Design review of a minibinder against a Christensenella MarR-type protein

The binder covered a largely helical surface of an HTH MarR-type domain-containing protein from Christensenella, whose sequence here may be a single domain. That surface joined the target's N-terminal helix, a polar patch from mid-chain and the C-terminal helices, where nonpolar side chains lay among charged ones. The binder had 71 residues and three helices.

Target sequence: MTGYDEKHLRPLLYLSRKLKKLYGKKCAEAGSAFGLAQCEMDVLLFLANNRGFDTAMDVVKYRSVSKALVSKAVESLAARGYLRTHTDPGDRRYTHLVLTDEAAPAVRALQGAQAAFVEILKNETTPEERAVMAAVLGRLCQKFEND

Starting binder: PFFNDDLSPDEKFSKLVIEILESSLSFVLLALLLYPSRKAVKSGAKSEEEKEKDIDKAVDFVVSVLEIINQ

Computed backbone of the complex, before any changes:
């Protein structure tokens, strides 16, 4: 156990940091052309990629980002005309977020950054490696479903 | 539990990576899936039995790391 941790932890952390740096670079390139801060990019991508989840609280829960940061990002994006908001008629705690057509170029650029990141991963891995990854994930999911 | 639609393997991989990136565990989880999977393939296993054992080892690795992170 202990030797296993020391032996593999450093390569795992290095890979994690390399992936973060690469993804961050792709997103920053796309978002800086539109003057977008990180949380603003996160909100736009969340709404574009997750149909059926459209509240500020959904962003907070899914991204584990502070409510204050999400609220500030929503205000900024609304001021730009990238989204519209409305309060849930049944529960005033929920604010619904709707992307506007004005946001489309920014959303396309950010989704393009995500696609570019995925393409790099495809080029750095083999189909066999990706198939094993899927199998590992499948077994982890089964293990934690209490079967 | 993610369902296996009629998506190609490339489309499934793309969807998985994007979903991980939009979660709060993004880069650590992605590394936890990639690192042991690449190591398993490098073992050179030829039979289905050997491949199953390599996948089991990769799963054990991920679980062990998760336990360490939670201590």
């Amino acid at each position: 156990m202990t030797g296993y941790d020391e032996k593999h932890l450093r390569p795992l952390l290095y890979l994690s940091r390399k992936l973060k740096k690469l993804y961050g670079k792709k997103c920053a390139e796309a978002g800086s052309a539109f003057g977008l801060a990180q949380c603003e990019m996160d909100v736009l991508l969340f709404l574009a990629n997750n149909r059926g989840f459209d509240t500020a609280m959904d962003v907070v829960k899914y991204r584990s980002v502070s409510k204050a940061l999400v609220s500030k990002a929503v205000e900024s994006l609304a001021a730009r005309g990238y989204l519209r908001t409305h309060t849930d008629p049944g529960d005033r705690r929920y604010t619904h977020l709707v992307l506007t057509d004005e946001a489309a170029p920014a959303v396309r650029a950010l989704q393009g950054a995500q696609a570019a990141f995925v393409e790099i991963l495809k080029n750095e891995t083999t189909p066999e490696e990706r198939a094993v990854m899927a199998a590992v994930l499948g077994r982890l999911c089964q293990k934690f479903e209490n079967d | 539990p993610f369902f296996n639609d009629d998506l190609s393997p490339d489309e499934k991989f793309s969807k998985l990576v994007i979903e991980i990136l939009e979660s709060s565990l993004s880069f650590v989880l992605l590394a936890l899936l990639l690192y042991p999977s690449r190591k398993a393939v490098k073992s050179g296993a030829k039979s289905e039995e050997e491949k199953e054992k390599d996948i089991d080892k990769a799963v054990d690795f991920v679980v062990s790391v998760l336990e360490i992170i939670n201590q």

All structures and outcomes were computed, with a modelled interface deciding each verdict in place of a laboratory measurement. Each mutant was made from the best design so far and compared with it.

Mutant 1. With p.Leu33Phe in place, predicted binding was weaker than for the starting design. Leu33, in the binder's second helix, had rested against target Met133 and Leu137. The phenylalanine version could not be placed reliably, so its contacts were unknown. A rigid ring may have been too bulky for this nonpolar site, and leucine stayed.

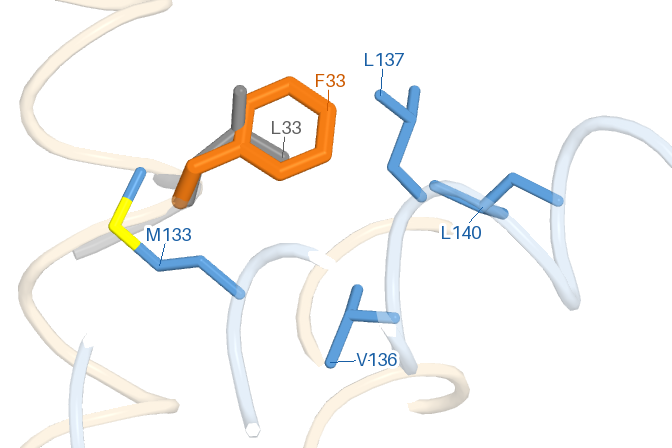
The p.Leu33Phe edit near target Met133, Val136, Leu137 and Leu140, with the old side chain gray, the new one orange and target residues blue. Dashes in these pictures mark polar contacts in a single prediction; the text counts only contacts that most of the models share.

Mutant 2. The model suggested that p.Val28Glu raised affinity. Valine and glutamate alike only grazed target Ser16 from the second helix, and binder Lys39 lost its hydrogen bond to target His8. These contacts did not explain the gain. The mutant became the best design so far.

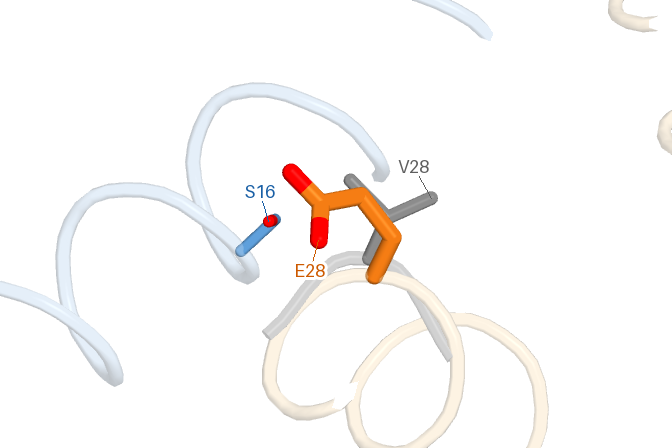
The p.Val28Glu edit beside target Ser16.

Mutant 3. Together, p.Leu16Ala and p.Ser64Lys were predicted to be highly detrimental to binding. In the first helix, Leu16 had packed against target Leu137, which alanine scarcely reached, although binder Ile20 now met it. In the third helix, Ser64 had lain against target Tyr4, whereas lysine found no stable partner. Either loss could have mattered, and both edits were dropped.

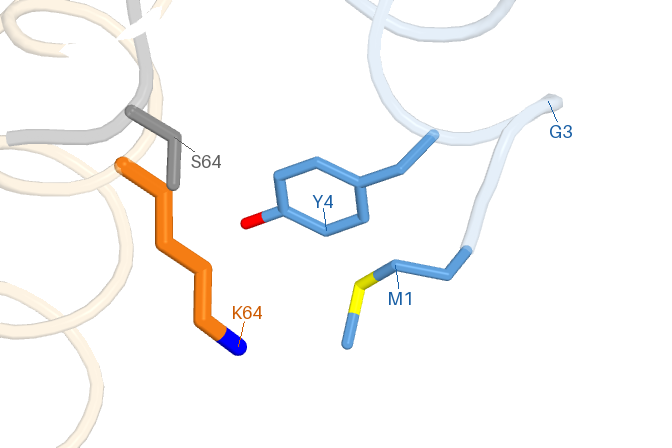
The p.Ser64Lys edit near target Met1, Gly3 and Tyr4.

Mutant 4. For p.Leu30Ala, the computed call was much worse. Leu30 in the second helix had pressed against target Phe117, and with alanine the model settled on no dependable arrangement. Trimming the side chain to a methyl group probably left a gap in the hydrophobic center of the interface. Leucine was retained.

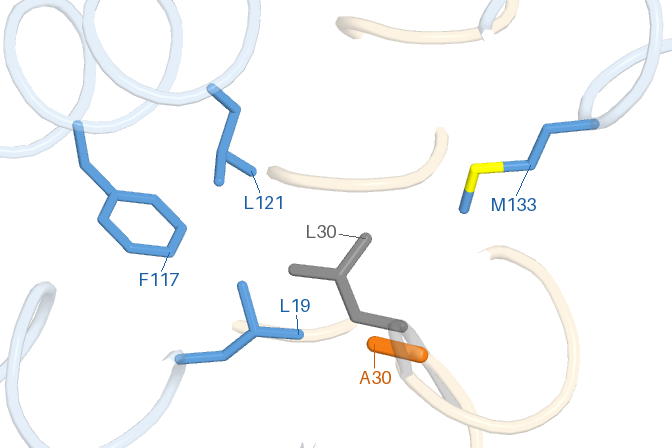
The p.Leu30Ala edit among target Leu19, Phe117, Leu121 and Met133.

Mutant 5. With p.Val62Ile in place, modelled binding was about the same as for the best design so far. Both side chains reached target Leu140 from the third helix. Binder Ile55 gained contact with target Val136, while binder Ser37 lost its hydrogen bond to the backbone of target Met133. The extra carbon appeared to fit without helping, and was not adopted.

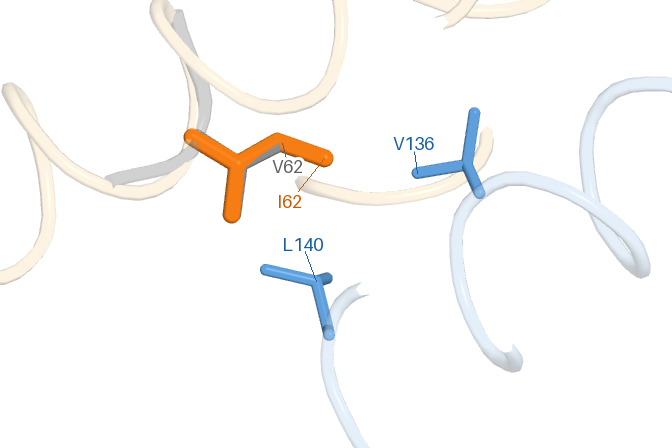
The p.Val62Ile edit near target Val136 and Leu140.

Mutant 6. The model suggested that p.Glu22Ile left affinity roughly where it was. Glu22, in the first helix, had hydrogen-bonded to target Asn49 and Gln114. Isoleucine instead leaned on target Asn49 and Asn50, with a backbone hydrogen bond to Arg63, and binder Val65 slipped off target Leu12. The glutamate's hydrogen bonds seemed replaceable, but it stayed.

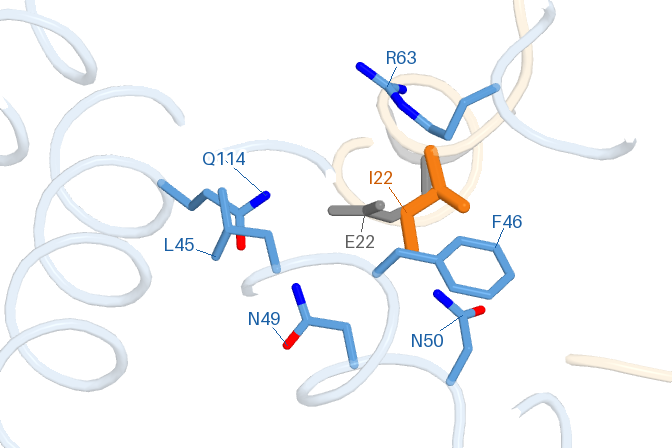
The p.Glu22Ile edit near target Asn49, Asn50, Arg63 and Gln114.

Mutant 7. Applied to this binder, p.Ser24Leu was predicted to harm binding severely. Ser24, in the loop between the first two helices, had only brushed target Tyr62, Arg63 and Ser64. Leucine yielded no trustworthy complex and was rejected. The turn may have needed a small polar residue, for its own shape or for clearance from the target.

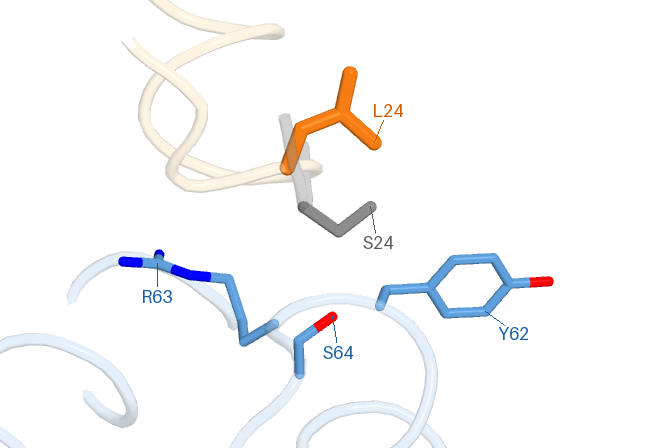
The p.Ser24Leu edit facing target Tyr62, Arg63 and Ser64.

Mutant 8. For p.Ser24Arg with p.Leu34Gly, the computed call was far worse. The lightly contacting loop serine gave way to a long, positive side chain, and the second helix lost the leucine that had touched target Met133. No reliable placement emerged. Crowding at position 24 would fit mutant 7, but glycine also removes packing and tends to loosen helices, so the cause stayed open. Neither edit was kept.

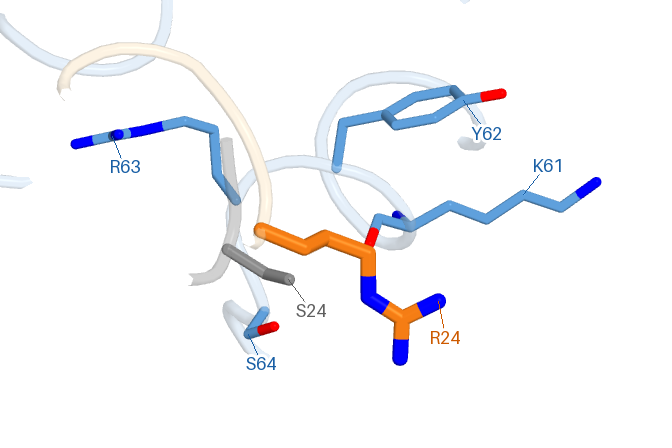
The p.Ser24Arg edit near target Lys61, Tyr62, Arg63 and Ser64.

Mutant 9. With p.Ala58Glu in place, predicted binding was much weaker. Ala58, in the third helix, had made only marginal contact with target Val136, and the glutamate version could not be positioned with confidence. A larger, charged group probably suited this nonpolar neighborhood poorly. Alanine remained.

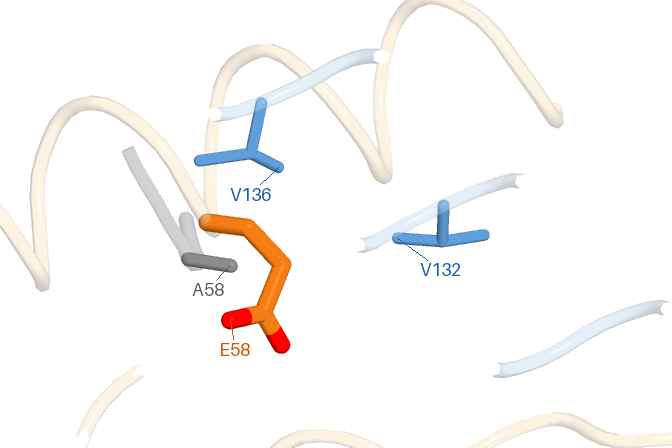
The p.Ala58Glu edit near target Val132 and Val136.

Mutant 10. The model suggested that p.Glu28Leu lowered affinity. Glutamate had hardly met target Ser16, whereas leucine formed a backbone hydrogen bond to it, so the contacts again offered no explanation. Glutamate had now outperformed both valine and leucine, perhaps because an exposed position suited a charge, and it was carried on.

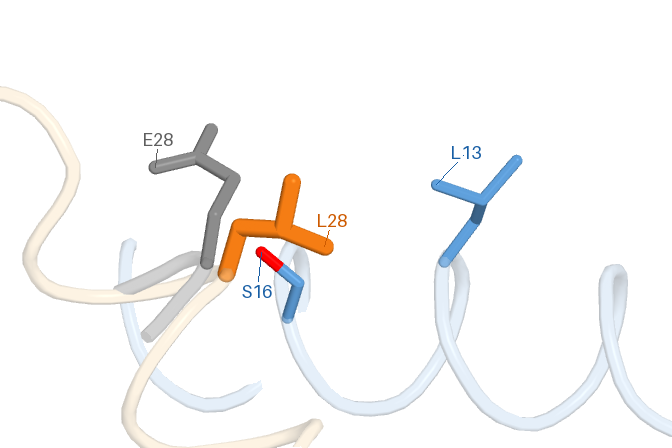
The p.Glu28Leu edit beside target Leu13 and Ser16.

Mutant 11. The pairing of p.Phe13Trp and p.Lys51Leu was predicted to benefit binding. In the first helix, tryptophan kept the phenylalanine's target partners: Leu121, Lys122, Arg130 and Met133. In the third, position 51 traded a glancing contact with target Glu128 for one with Val132. Binder Asp10 ceased packing against target Lys122, and binder Val17 against target Phe117 and Leu121. The broader ring may have filled its site better, but neither edit was tested alone. Both entered the best design so far.

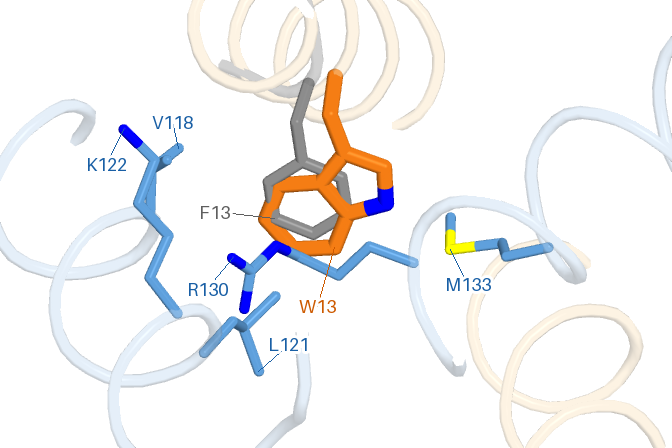
The p.Phe13Trp edit among target Val118, Leu121, Lys122, Arg130 and Met133.

Mutant 12. For p.Leu16Val with p.Val62Ile, the computed call was worse. Leu16 had covered target Ala134 and Leu137, but valine only skimmed Leu137. Ile62 still met target Leu140. Binder Leu33, Lys39 and Ser64 lost contact with target Val136, Met1 and Tyr4, respectively. Since p.Val62Ile alone had been neutral in an earlier background, the shortened residue 16 was the likelier cause. Both edits were discarded.

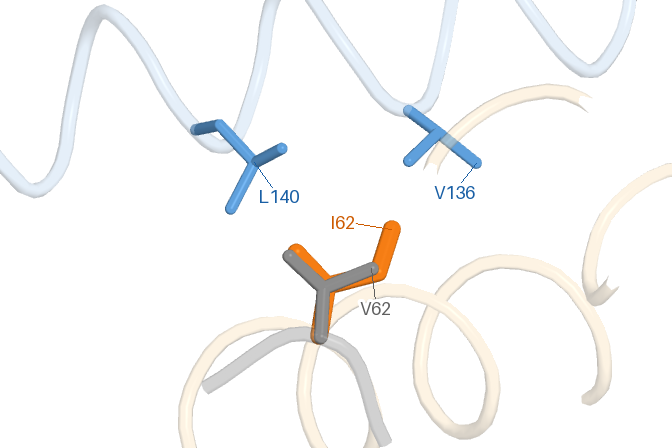
The p.Val62Ile edit alongside target Val136 and Leu140.

Mutant 13. With p.Ser26Arg and p.Ala40Ile in place, predicted binding was stronger. Neither original residue had held a steady target contact. Ile40, in the second helix, now packed against target Val132, while Arg26 in the loop lay near target Arg63, a normally unfavorable meeting of like charges. Binder Ile20 and Ile55 picked up target Leu137 and Val136, respectively, and binder Glu22 gained a hydrogen bond to target Asn50. Added nonpolar packing was a plausible reason, though the edits were never separated. Both joined the best design so far.

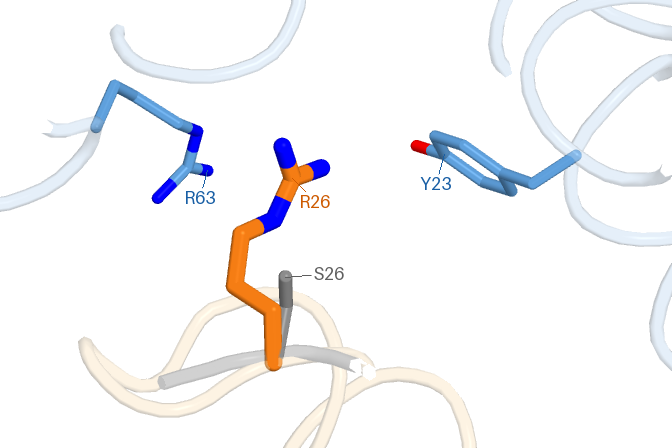
The p.Ser26Arg edit near target Tyr23 and Arg63.

Mutant 14. The model suggested that p.Glu22Gln with p.Val59Arg left affinity about unchanged. Glutamine still touched target Asn49 and hydrogen-bonded to Asn50, but gave up the bonds to Asn49, Gln114 and Arg63, including the Arg63 salt bridge. In the third helix, arginine kept the valine's contacts with target Arg139 and Leu140 but not Val136 or Lys143. New contacts elsewhere, such as binder Phe27 with target Ser16 and binder Ala58 with target Val136, may have offset the losses. Neither edit went forward.

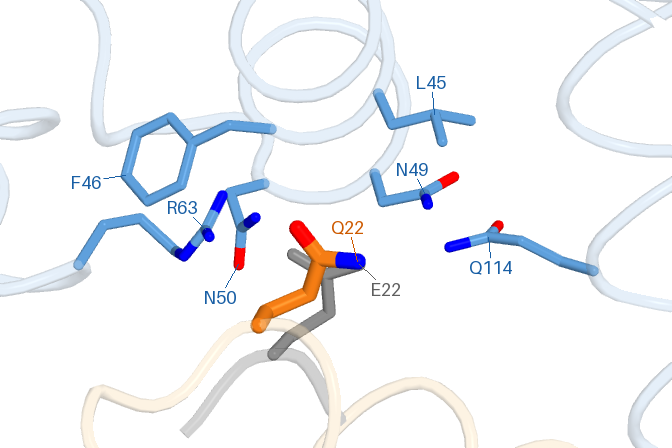
The p.Glu22Gln edit near target Asn49, Asn50, Arg63 and Gln114.

Mutant 15. Combined, p.Leu16Ile and p.Glu52Ser were predicted to be neutral for binding. Isoleucine touched target Ala134 and Leu137 more lightly than leucine had. In the third helix, serine replaced the glutamate's salt bridge to target Arg139 with hydrogen bonds. Retaining leucine's bulk may explain why this pair fared better than those with alanine or valine at position 16, although the accompanying edits differed. The pair was not adopted.

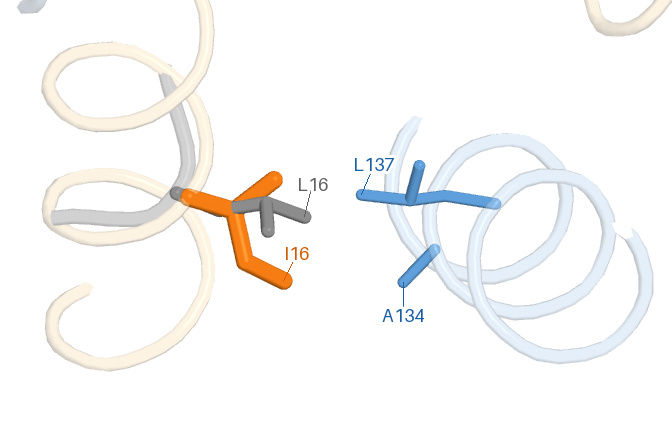
The p.Leu16Ile edit beside target Ala134 and Leu137.

Mutant 16. For p.Phe27Thr with p.Ser37Tyr, both in the second helix, the computed call was much worse. Threonine kept the phenylalanine's contacts with target Leu19 and Lys20 but lost Tyr23. Ser37 had nestled against target Val132 and Met133, hydrogen-bonding to the latter's backbone; tyrosine lay against Glu129 instead, and binder Arg38 lost its salt bridge to that residue. Lost aromatic packing, crowding at position 37, or both could have been responsible. Both edits were rejected.

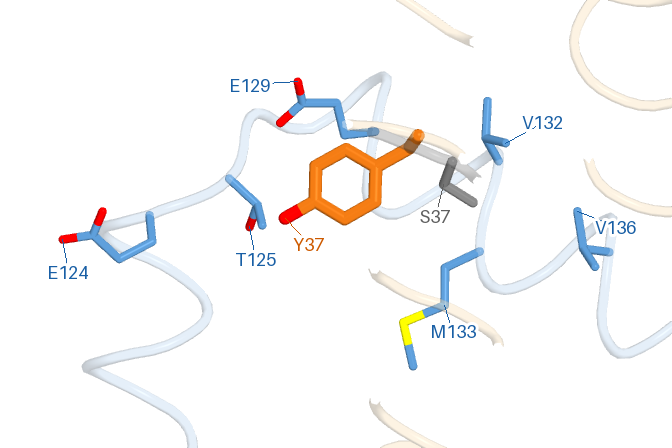
The p.Ser37Tyr edit near target Glu129, Val132, Met133 and Val136.

Mutant 17. With p.Val17Leu in place, modelled binding was about the same. From the first helix, leucine kept the valine's contact with target Val118 and added Leu121. Binder Arg26 gained a hydrogen bond to target Tyr23 and a salt bridge to Asp42, and binder Leu34 met target Met133, while binder Leu16 lost target Ala134. The added contacts brought no evident benefit, so valine stayed.

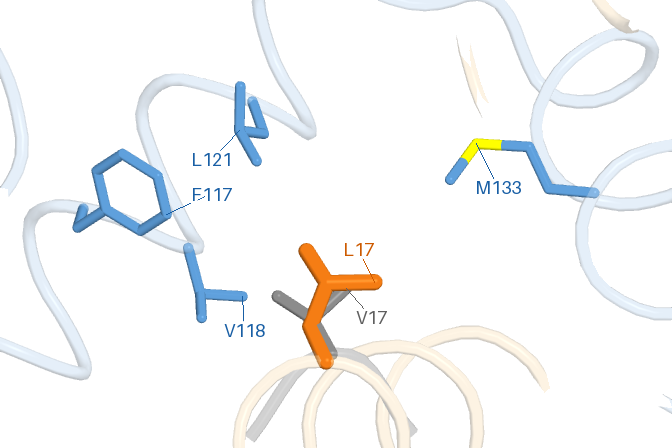
The p.Val17Leu edit among target Phe117, Val118, Leu121 and Met133.

The best design overall was mutant 13, carrying p.Phe13Trp, p.Ser26Arg, p.Val28Glu, p.Ala40Ile and p.Lys51Leu. It was predicted to bind far better than the starting design, and its interface was modelled with confidence.

Final binder: PFFNDDLSPDEKWSKLVIEILESSLRFELLALLLYPSRKIVKSGAKSEEELEKDIDKAVDFVVSVLEIINQ

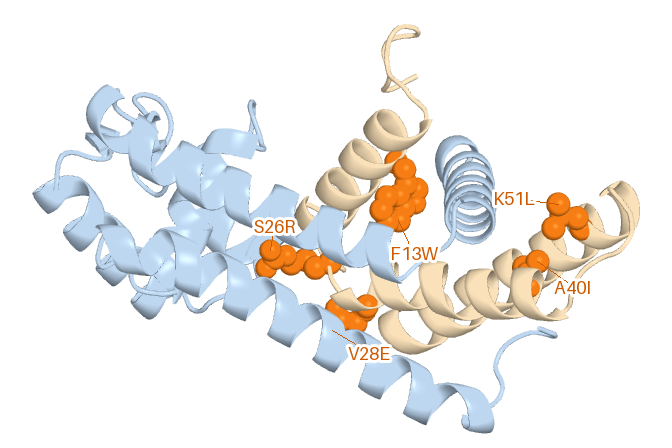
The whole final complex, with the target pale blue, the binder pale orange and the side chains that differ from the start as orange spheres.

The predictions favored a hydrophobic center with closely fitted side chains: binder Leu30 against target Leu19 and Phe117, and binder Leu33 against target Met133, Val136 and Leu137. Evidence from paired edits also supported a leucine-sized residue at binder position 16 facing target Leu137, and aromatic rings at binder position 13 near target Leu121 and Met133 and at position 27 near target Tyr23. Ile40, reaching target Val132, arrived with Arg26, and Trp13 with Leu51, so those gains belonged to the pairs.

The model preferred small residues at binder positions 24 and 58, probably also at 37, and glutamate at 28 for reasons the contacts left unclear. It tolerated alternatives at 17, 22 and 62 and, within pairs, at 52 and 59. The changes it disfavored were shrinking the central leucines, putting phenylalanine at 33, enlarging Ser24 and introducing glutamate at 58 beside target Val136.